# Designing a minibinder for a GAF domain-containing protein

An aspartate on a target helix offers a negative charge beside a largely hydrophobic patch. This site belongs to a GAF domain-containing protein from Comamonadaceae, and our binder is an 83-residue miniprotein.

Target: MPIPRSLEGLTATVQTDGAAAAIRYLNDGVAHRFTGLYLLENGVMRNLLLYDKAGEIRPTYLAEVPLETSFCQFVLRDGVFTTSDSALDSRLDGHPYQGVMVSYHGVPWQTSNGEIGGTLCHFDLLPLDISDTEFALLQMAAQLLPAHLPAYPAA

Starting binder: SPPPALELEVQGRRIRLSSLSELPQLAIEVAALRPSAEGIEELRRQKEAQAEQFDPAARRRLSRMFRIFIAQVEFALEERRAQ

Co-folded model of the target and the binder:
């Protein structure tokens, strides 16, 4: 039986093995192929960490995504964005990734100054739901993980 | 015009759940009060007492939001015990 998922387990993972291991810890509780952490920088979402269940080389299109063509724009605007199937989600009508990025469950993270840092998300090319417990953990992880990321220039 | 919200009270603290984005901070604040299992059950009773005020879609949204909030309270309580 799997070990119960907890904030303590996530904290121990990040303290012992770092933020990349914590991204994997989060992904292990969901069916989504990908879990990623993105930094907003000059209108672009830059991927800082990605776990891919398939273990493949990260495609170029996931490394840097313009904010206005990503689902991250809705996360940063609204404080959360979730869709279990973007093809069926009328809020995304006309969006270039509707039906391509099929499931997406994303939350924002903030810098130590309380400014927008970027997004933390689970996503897949297949329609998938997220359990309430795993979404709750994702939101709490967004509070925890920024302190364990490498330092980035402030200006 | 404002989206439906749950109005809750625990140990004299009034809490308004209106969006998913606010939940982690509210859950941390509630966990700091160290509510008992009975106190957490009282929150569920308060949520259920409000259910008839909302149409079915609003009820589904608020119920999901409440479940997420309670899960986060439980996560925060476990973290406090471990420290």
């Amino acid at each position: 039986m799997p070990i119960p998922r907890s904030l303590e387990g996530l904290t121990a993972t990040v303290q012992t093995d770092g933020a990349a291991a914590a991204i994997r810890y989060l992904n292990d509780g969901v069916a989504h192929r990908f879990t990623g952490l993105y930094l907003l920088e000059n209108g672009v979402m830059r991927n800082l960490l990605l776990y891919d269940k398939a273990g493949e080389i990260r495609p170029t299109y996931l490394a840097e995504v313009p904010l206005e063509t990503s689902f991250c724009q809705f996360v940063l605007r609204d404080g959360v964005f979730t869709t279990s199937d973007s093809a069926l989600d009328s809020r995304l009508d006309g969006h270039p990734y509707q039906g391509v990025m099929v499931s997406y469950h994303g939350v924002p993270w903030q810098t130590s100054n309380g400014e927008i840092g970027g997004t933390l998300c689970h996503f897949d090319l297949l329609p998938l739901d997220i359990s309430d417990t795993e979404f709750a953990l994702l939101q709490m992880a967004a509070q925890l993980l920024p302190a364990h990321l490498p330092a980035y220039p402030a200006a | 015009s404002p989206p439906p919200a749950l109005e809750l009270e625990v140990q004299g603290r009034r809490i308004r759940l209106s969006s998913l984005s606010e939940l982690p901070q509210l859950a941390i604040e509630v966990a700091a009060l160290r509510p008992s299992a009975e106190g957490i059950e009282e929150l569920r009773r308060q949520k259920e007492a409000q259910a008839e005020q909302f149409d079915p879609a609003a009820r589904r949204r608020l119920s999901r939001m409440f479940r997420i909030f309670i899960a986060q309270v439980e996560f925060a309580l476990e973290e406090r015990r471990a420290q």

That aspartate, target D132, faces binder helix 3, while helix 1 and a nearby loop complete the interface. Every structure and effect on binding here is a computer's prediction, not a measurement. Each variant is built on and compared with the baseline, the best design so far. Swaps always name binder residues.

## Variant 1

Q: F75 in helix 3 rests on target S6, A136 and L137, while A76 and helix 1's I28 graze target M140. What does I28R + F75M + A76L do?

A: It gives a better predicted binder, our new baseline. R28 hydrogen-bonds to target Q143, M75 covers target L7, A136 and L137, and L76 meets target L7 and M140. Binder E79 also gains contact with target E8. The hydrogen bond and fuller hydrophobic packing may both contribute.

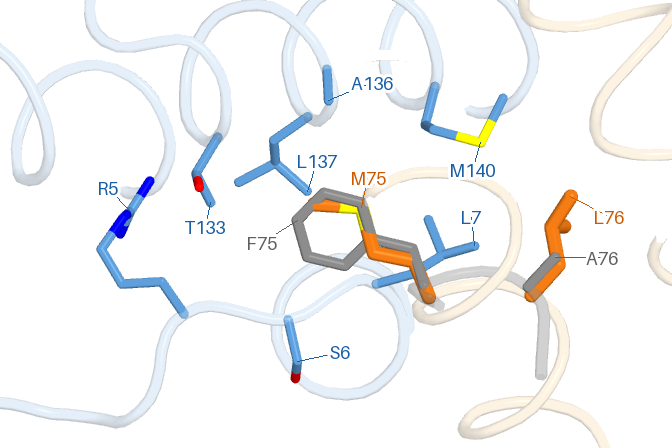
F75M + A76L near target L7, L137 and M140, with old side chains gray, new ones orange and target residues blue. Only one of the repeated predictions is pictured each time, with dashes for its possible hydrogen bonds; the discussion ignores those that don't recur across predictions.

## Variant 2

Q: P24 in helix 1 touches target Q139 and Q143. In helix 3, R64 and R67 form salt bridges with target D132, and E79 contacts target L7, E8 and T11. How does P24L + R64K + R67Y + E79R fare?

A: Predicted affinity falls sharply, and no reliable pose emerges. Disturbed charge pairing with target D132 is one possible cause.

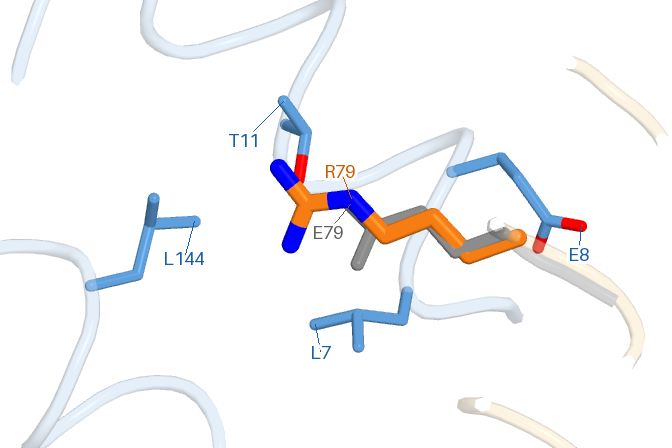
E79R overlaid on the baseline pose, near target L7, E8 and T11.

## Variant 3

Q: R67 pairs with target D132, and A82, ending helix 3, touches target E8. What about R67Y + A82N?

A: This is a much poorer predicted binder, with uncertain placement. Neutral tyrosine cannot form a salt bridge, though A82N may share the blame.

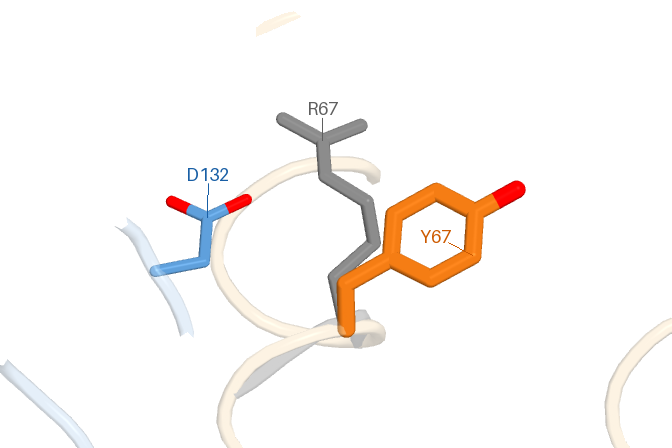
R67Y overlaid on the baseline pose, near target D132.

## Variant 4

Q: R28 bonds to target Q143, L76 meets target L7 and M140, and E79 contacts target L7, E8 and T11. What follows from R28H + L76A + E79K?

A: Predicted affinity is about unchanged, so the baseline stays. H28 keeps the hydrogen bond and adds packing against target M140, perhaps compensating for A76, which hardly reaches it. K79 lies against target L7 and T11.

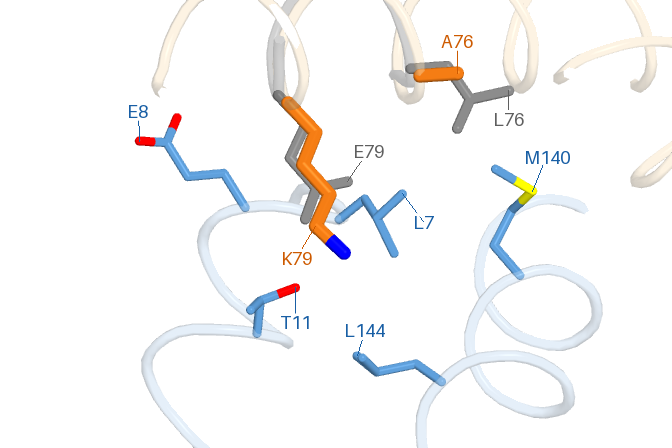
E79K + L76A near target L7, T11 and M140.

## Variant 5

Q: Q72 in helix 3 hydrogen-bonds to target Q139 and the target A136 backbone, and touches target M140. L23 and A71 skim target Q139 and A136 respectively, and E79 bonds to target T11. What does L23M + A71G + Q72R + E79Q bring?

A: It is expected to reduce affinity greatly, and the pose is unresolved. Arginine may not fit glutamine's place, and glycine may loosen the helix.

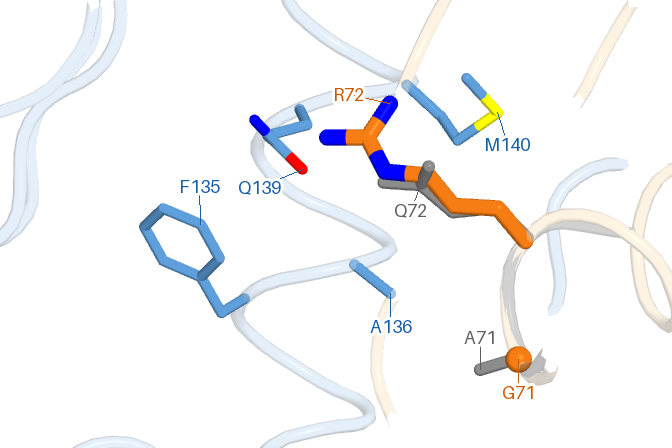
Q72R + A71G overlaid on the baseline pose, near target A136, Q139 and M140.

## Variant 6

Q: R64 pairs with target D132, M75 covers target L7, A136 and L137, and E79 and A82 touch target E8. How about R64V + M75I + E79V + A82K?

A: A far poorer predicted binder results, without a dependable pose. Valine forfeits a salt bridge, and these beta-branched replacements may weaken helix 3.

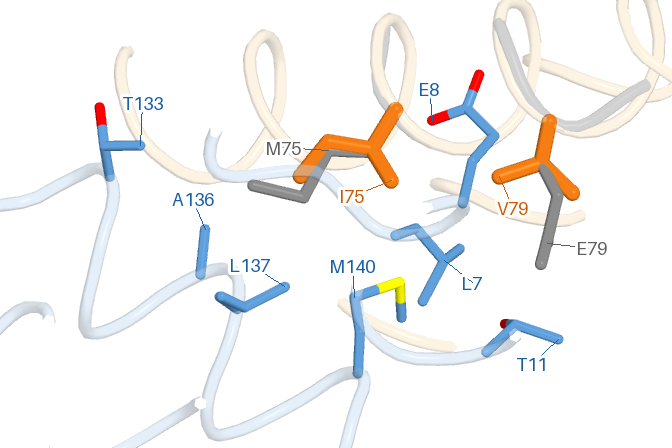
M75I + E79V overlaid on the baseline pose, near target L7, E8 and L137.

## Variant 7

Q: R28, R67 and Q72 make polar contacts with target Q143, D132 and Q139 respectively, while M75 meets target L137. What happens with R28K + R67I + Q72L + M75I?

A: Expected affinity drops steeply, and the binder cannot be placed with confidence. A likely factor is that I67 and L72 have no polar side-chain groups.

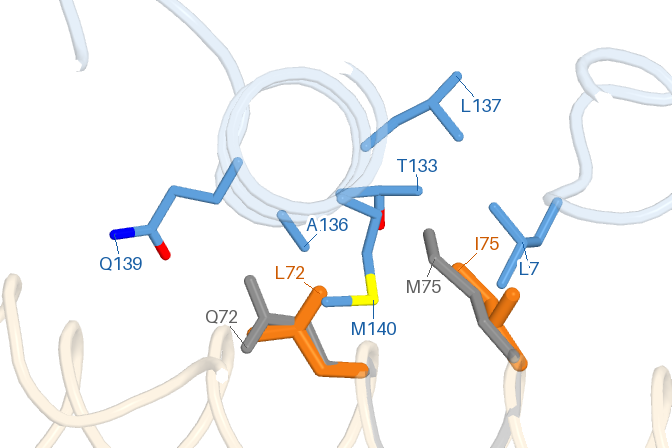
M75I + Q72L overlaid on the baseline pose, near target A136, L137 and Q139.

## Variant 8

Q: Q72 bonds to target A136 and Q139, whereas binder E78, also in helix 3, has no lasting target contact. What does Q72Y + E78I do?

A: It makes a much poorer predicted binder of uncertain orientation. Since only Q72 had contacts to lose, the bulky tyrosine is the likelier cause.

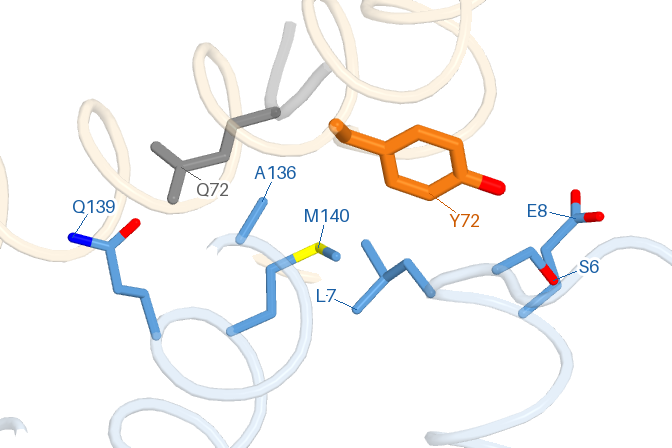
Q72Y near target A136, Q139 and M140.

## Variant 9

Q: R64 pairs with target D132, and Q72 bonds to the target A136 backbone. Where does R64K + Q72D lead?

A: To a large predicted loss of affinity, with no trustworthy pose. Lysine keeps the charge, so suspicion falls on aspartate, which is shorter than glutamine and cannot donate to a backbone carbonyl.

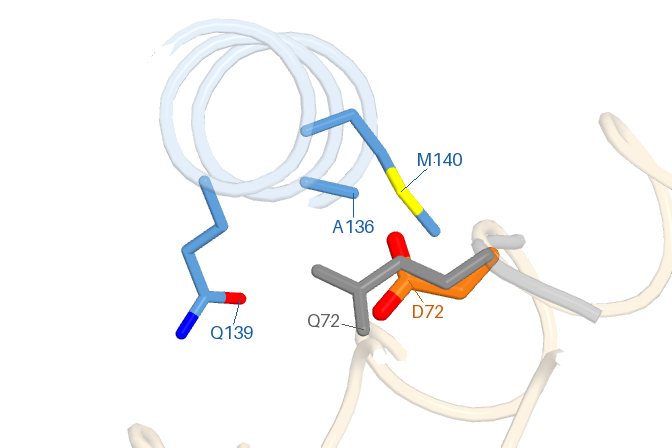
Q72D near target A136, Q139 and M140.

## Variant 10

Q: P24 and Q72 contact target Q139, A82 touches target E8, and E78 has no steady partner. What of P24E + Q72R + E78Y + A82S?

A: These swaps are expected to reduce affinity severely, leaving the pose in doubt. Replacing Q72 is again a plausible cause, though it is not isolated.

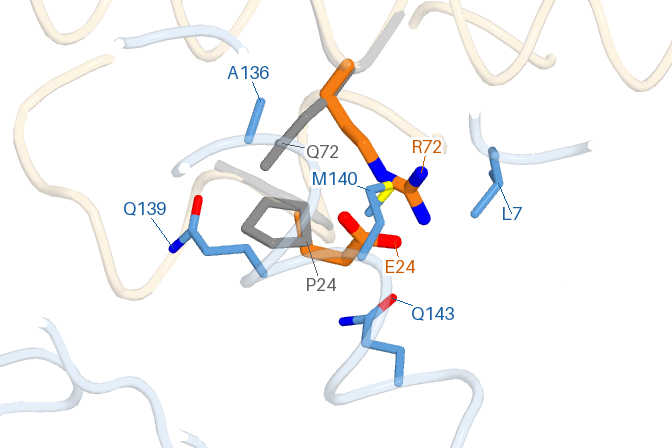
Q72R + P24E overlaid on the baseline pose, near target A136, Q139 and Q143.

## Variant 11

Q: R28 bonds to target Q143, and M75 covers target L7, A136 and L137. How does R28S + M75F compare?

A: It is a poorer predicted binder. S28 loses the hydrogen bond, probably for lack of reach, and F75 trades target L7 for target S6 and T133. Either change could matter.

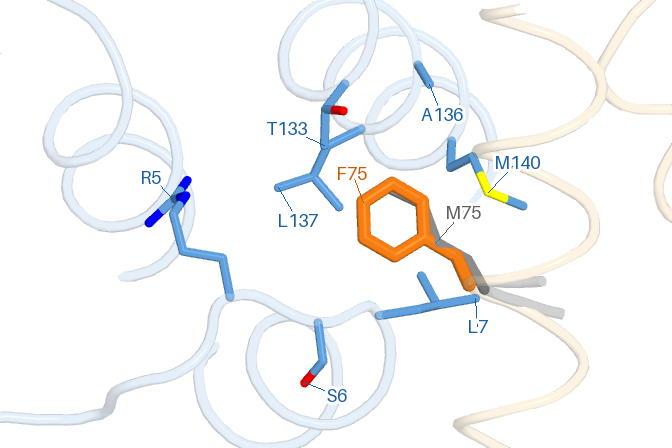
M75F near target S6, L7, T133 and L137.

## Variant 12

Q: M75 and E79 both lean on target L7, and E79 bonds to target T11. What does M75V + E79Y do?

A: Modelled affinity is far lower, and no convincing pose appears. Valine may be too short for the patch, or tyrosine too bulky for its edge.

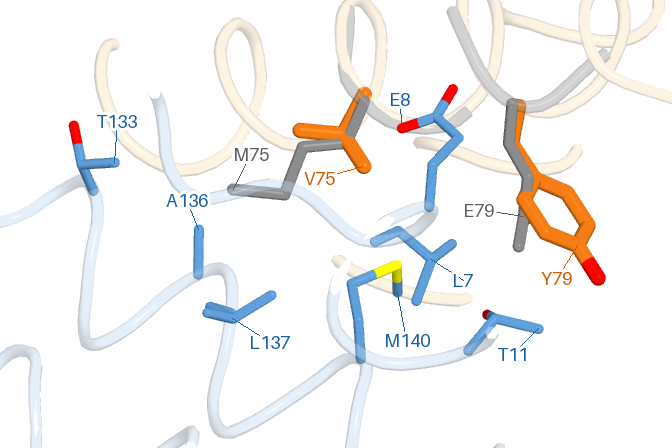
E79Y + M75V near target L7, T11 and L137.

## Variant 13

Q: Loop residue R34 has no steady target contact, while E79 touches target L7 and E8 and bonds to target T11. What about R34D + E79L?

A: The pair is expected to enhance affinity and joins the baseline. L79 gives up the hydrogen bond but still meets target L7 and E8, plausibly suiting the leucine and easing repulsion from the glutamate. D34 finds no partner, though it could act indirectly.

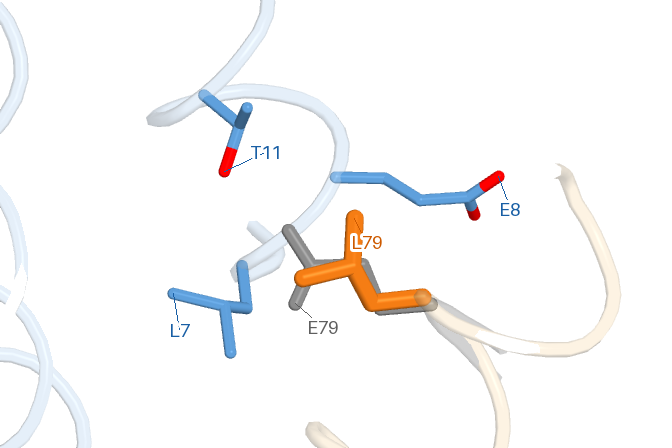
E79L near target L7, E8 and T11.

## Variant 14

Q: In helix 1, L23 grazes target Q139 and R28 bonds to target Q143. What comes of L23Y + R28I?

A: A much poorer predicted binder. Y23 still only grazes target Q139, I28 has no lasting contact, and binder A82 leaves target E8. Losing the hydrogen bond probably contributes.

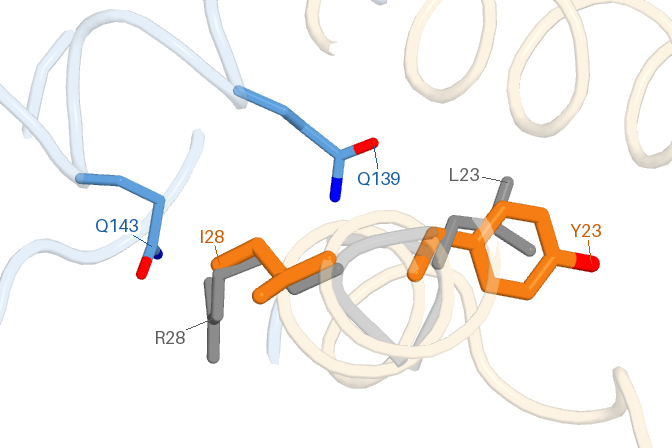
L23Y + R28I near target Q139 and Q143.

## Variant 15

Q: Loop residue S21 touches target G79, R64 pairs with target D132, A71 skims target A136, and L76 meets target L7 and M140. How does S21K + R64H + A71V + L76R fare?

A: It is expected to reduce affinity sharply, with placement unclear. Mostly neutral histidine may lose the salt bridge, while R76 would bring charge to a hydrophobic surface.

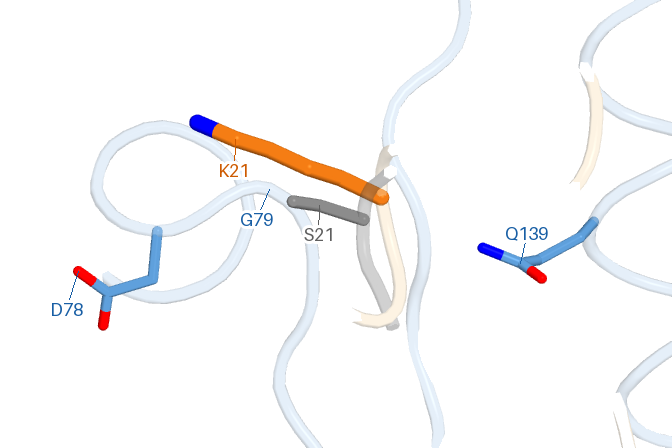
S21K near target D78, G79 and Q139.

## Variant 16

Q: R28 bonds to target Q143, M75 covers target L7, A136 and L137, and R81 in helix 3 has no steady partner. What does R28T + M75F + R81A do?

A: Predicted binding is far weaker. F75 keeps methionine's partners and adds target S6, while T28 and A81 make no lasting contact. The missing hydrogen bond is again suspect, but contacts do not explain why the loss exceeds that of variant 11.

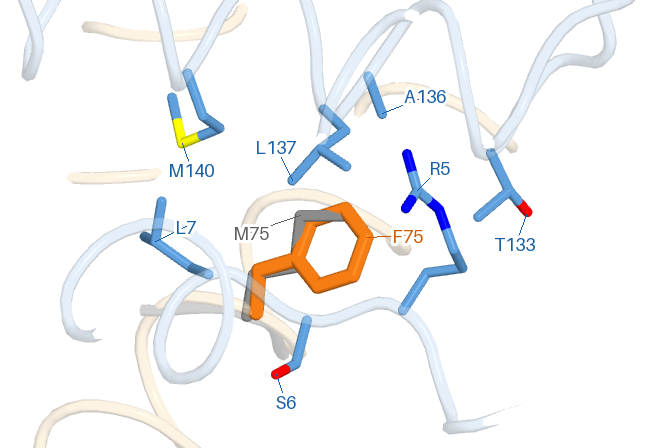
M75F near target S6, L7, A136 and L137.

## Variant 17

Q: R28 bonds to target Q143, while Q72 and M75 share target A136. What follows from R28V + Q72W + M75F?

A: This is a far poorer predicted binder, lacking a reliable pose. Valine cannot keep arginine's hydrogen bond, and tryptophan may crowd the target helix.

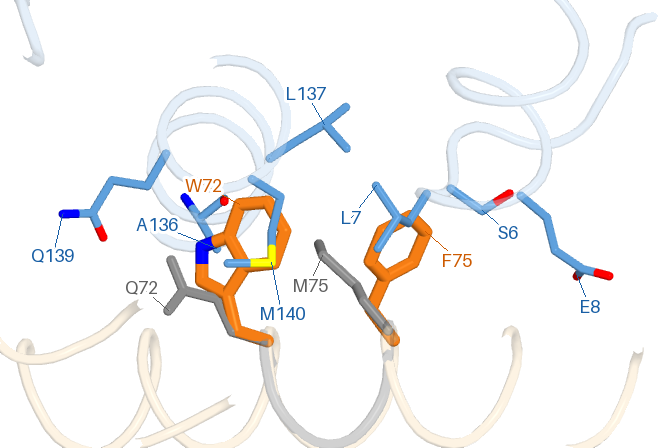
M75F + Q72W overlaid on the baseline pose, near target L7, A136 and Q139.

## Variant 18

Q: S21 touches target G79, while A49 and A51 in helix 2 and M65 in helix 3 have no steady target contact. What about S21A + A49R + A51V + M65A?

A: It is a better predicted binder and becomes the baseline. A21 still touches target G79, and the others gain no partners, so contacts do not explain the improvement.

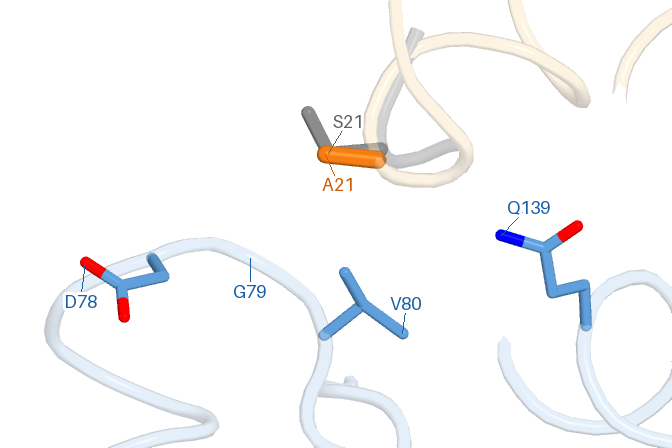
S21A near target D78, G79 and V80.

## Variant 19

Q: P24 rests on target Q139, M140 and Q143, R67 pairs with target D132, and M75 covers target L7, A136 and L137. What does P24A + R67M + M75R bring?

A: Expected affinity falls greatly, and the pose is uncertain. Removing a salt bridge and putting charge on the hydrophobic patch are both plausible causes.

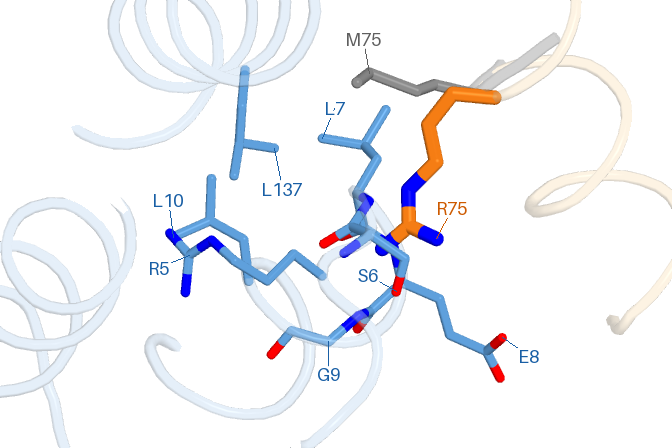
M75R overlaid on the baseline pose, near target L7 and L137.

## What this target wants

The best design is variant 18, a far better predicted binder than the start, with a confidently modelled interface. It carries S21A + I28R + R34D + A49R + A51V + M65A + F75M + A76L + E79L.

Final binder: SPPPALELEVQGRRIRLSSLAELPQLAREVAALDPSAEGIEELRRQKERQVEQFDPAARRRLSRAFRIFIAQVEMLLELRRAQ

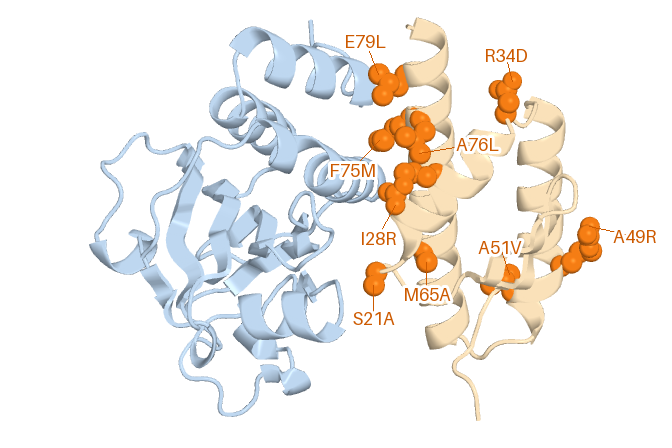
The final complex, with the target pale blue, the binder pale orange and side chains that differ from the start as orange spheres.

The predictions favor a helix that runs from charged through polar to hydrophobic. Binder R64 and R67 pair with target D132, I68 covers target F135 and A136, and Q72 hydrogen-bonds to target A136 and Q139. Then M75, L76 and L79 gather around target L7, with the small A82 against target E8.

Alongside, binder L20 and A21 meet target V80 and G79, the L20 backbone bonds to target Q139, and P24 rests on the target helix. Binder position 28 appears to need a side chain that can hydrogen-bond to target Q143, as arginine and histidine do.

Because swaps always come in groups, these individual preferences are inferences. Still, every variant replacing binder R64, R67, Q72 or M75 is a poorer predicted binder. The predictions also argue against short or nonpolar residues at binder position 28, and against positive charge at 75 or 76.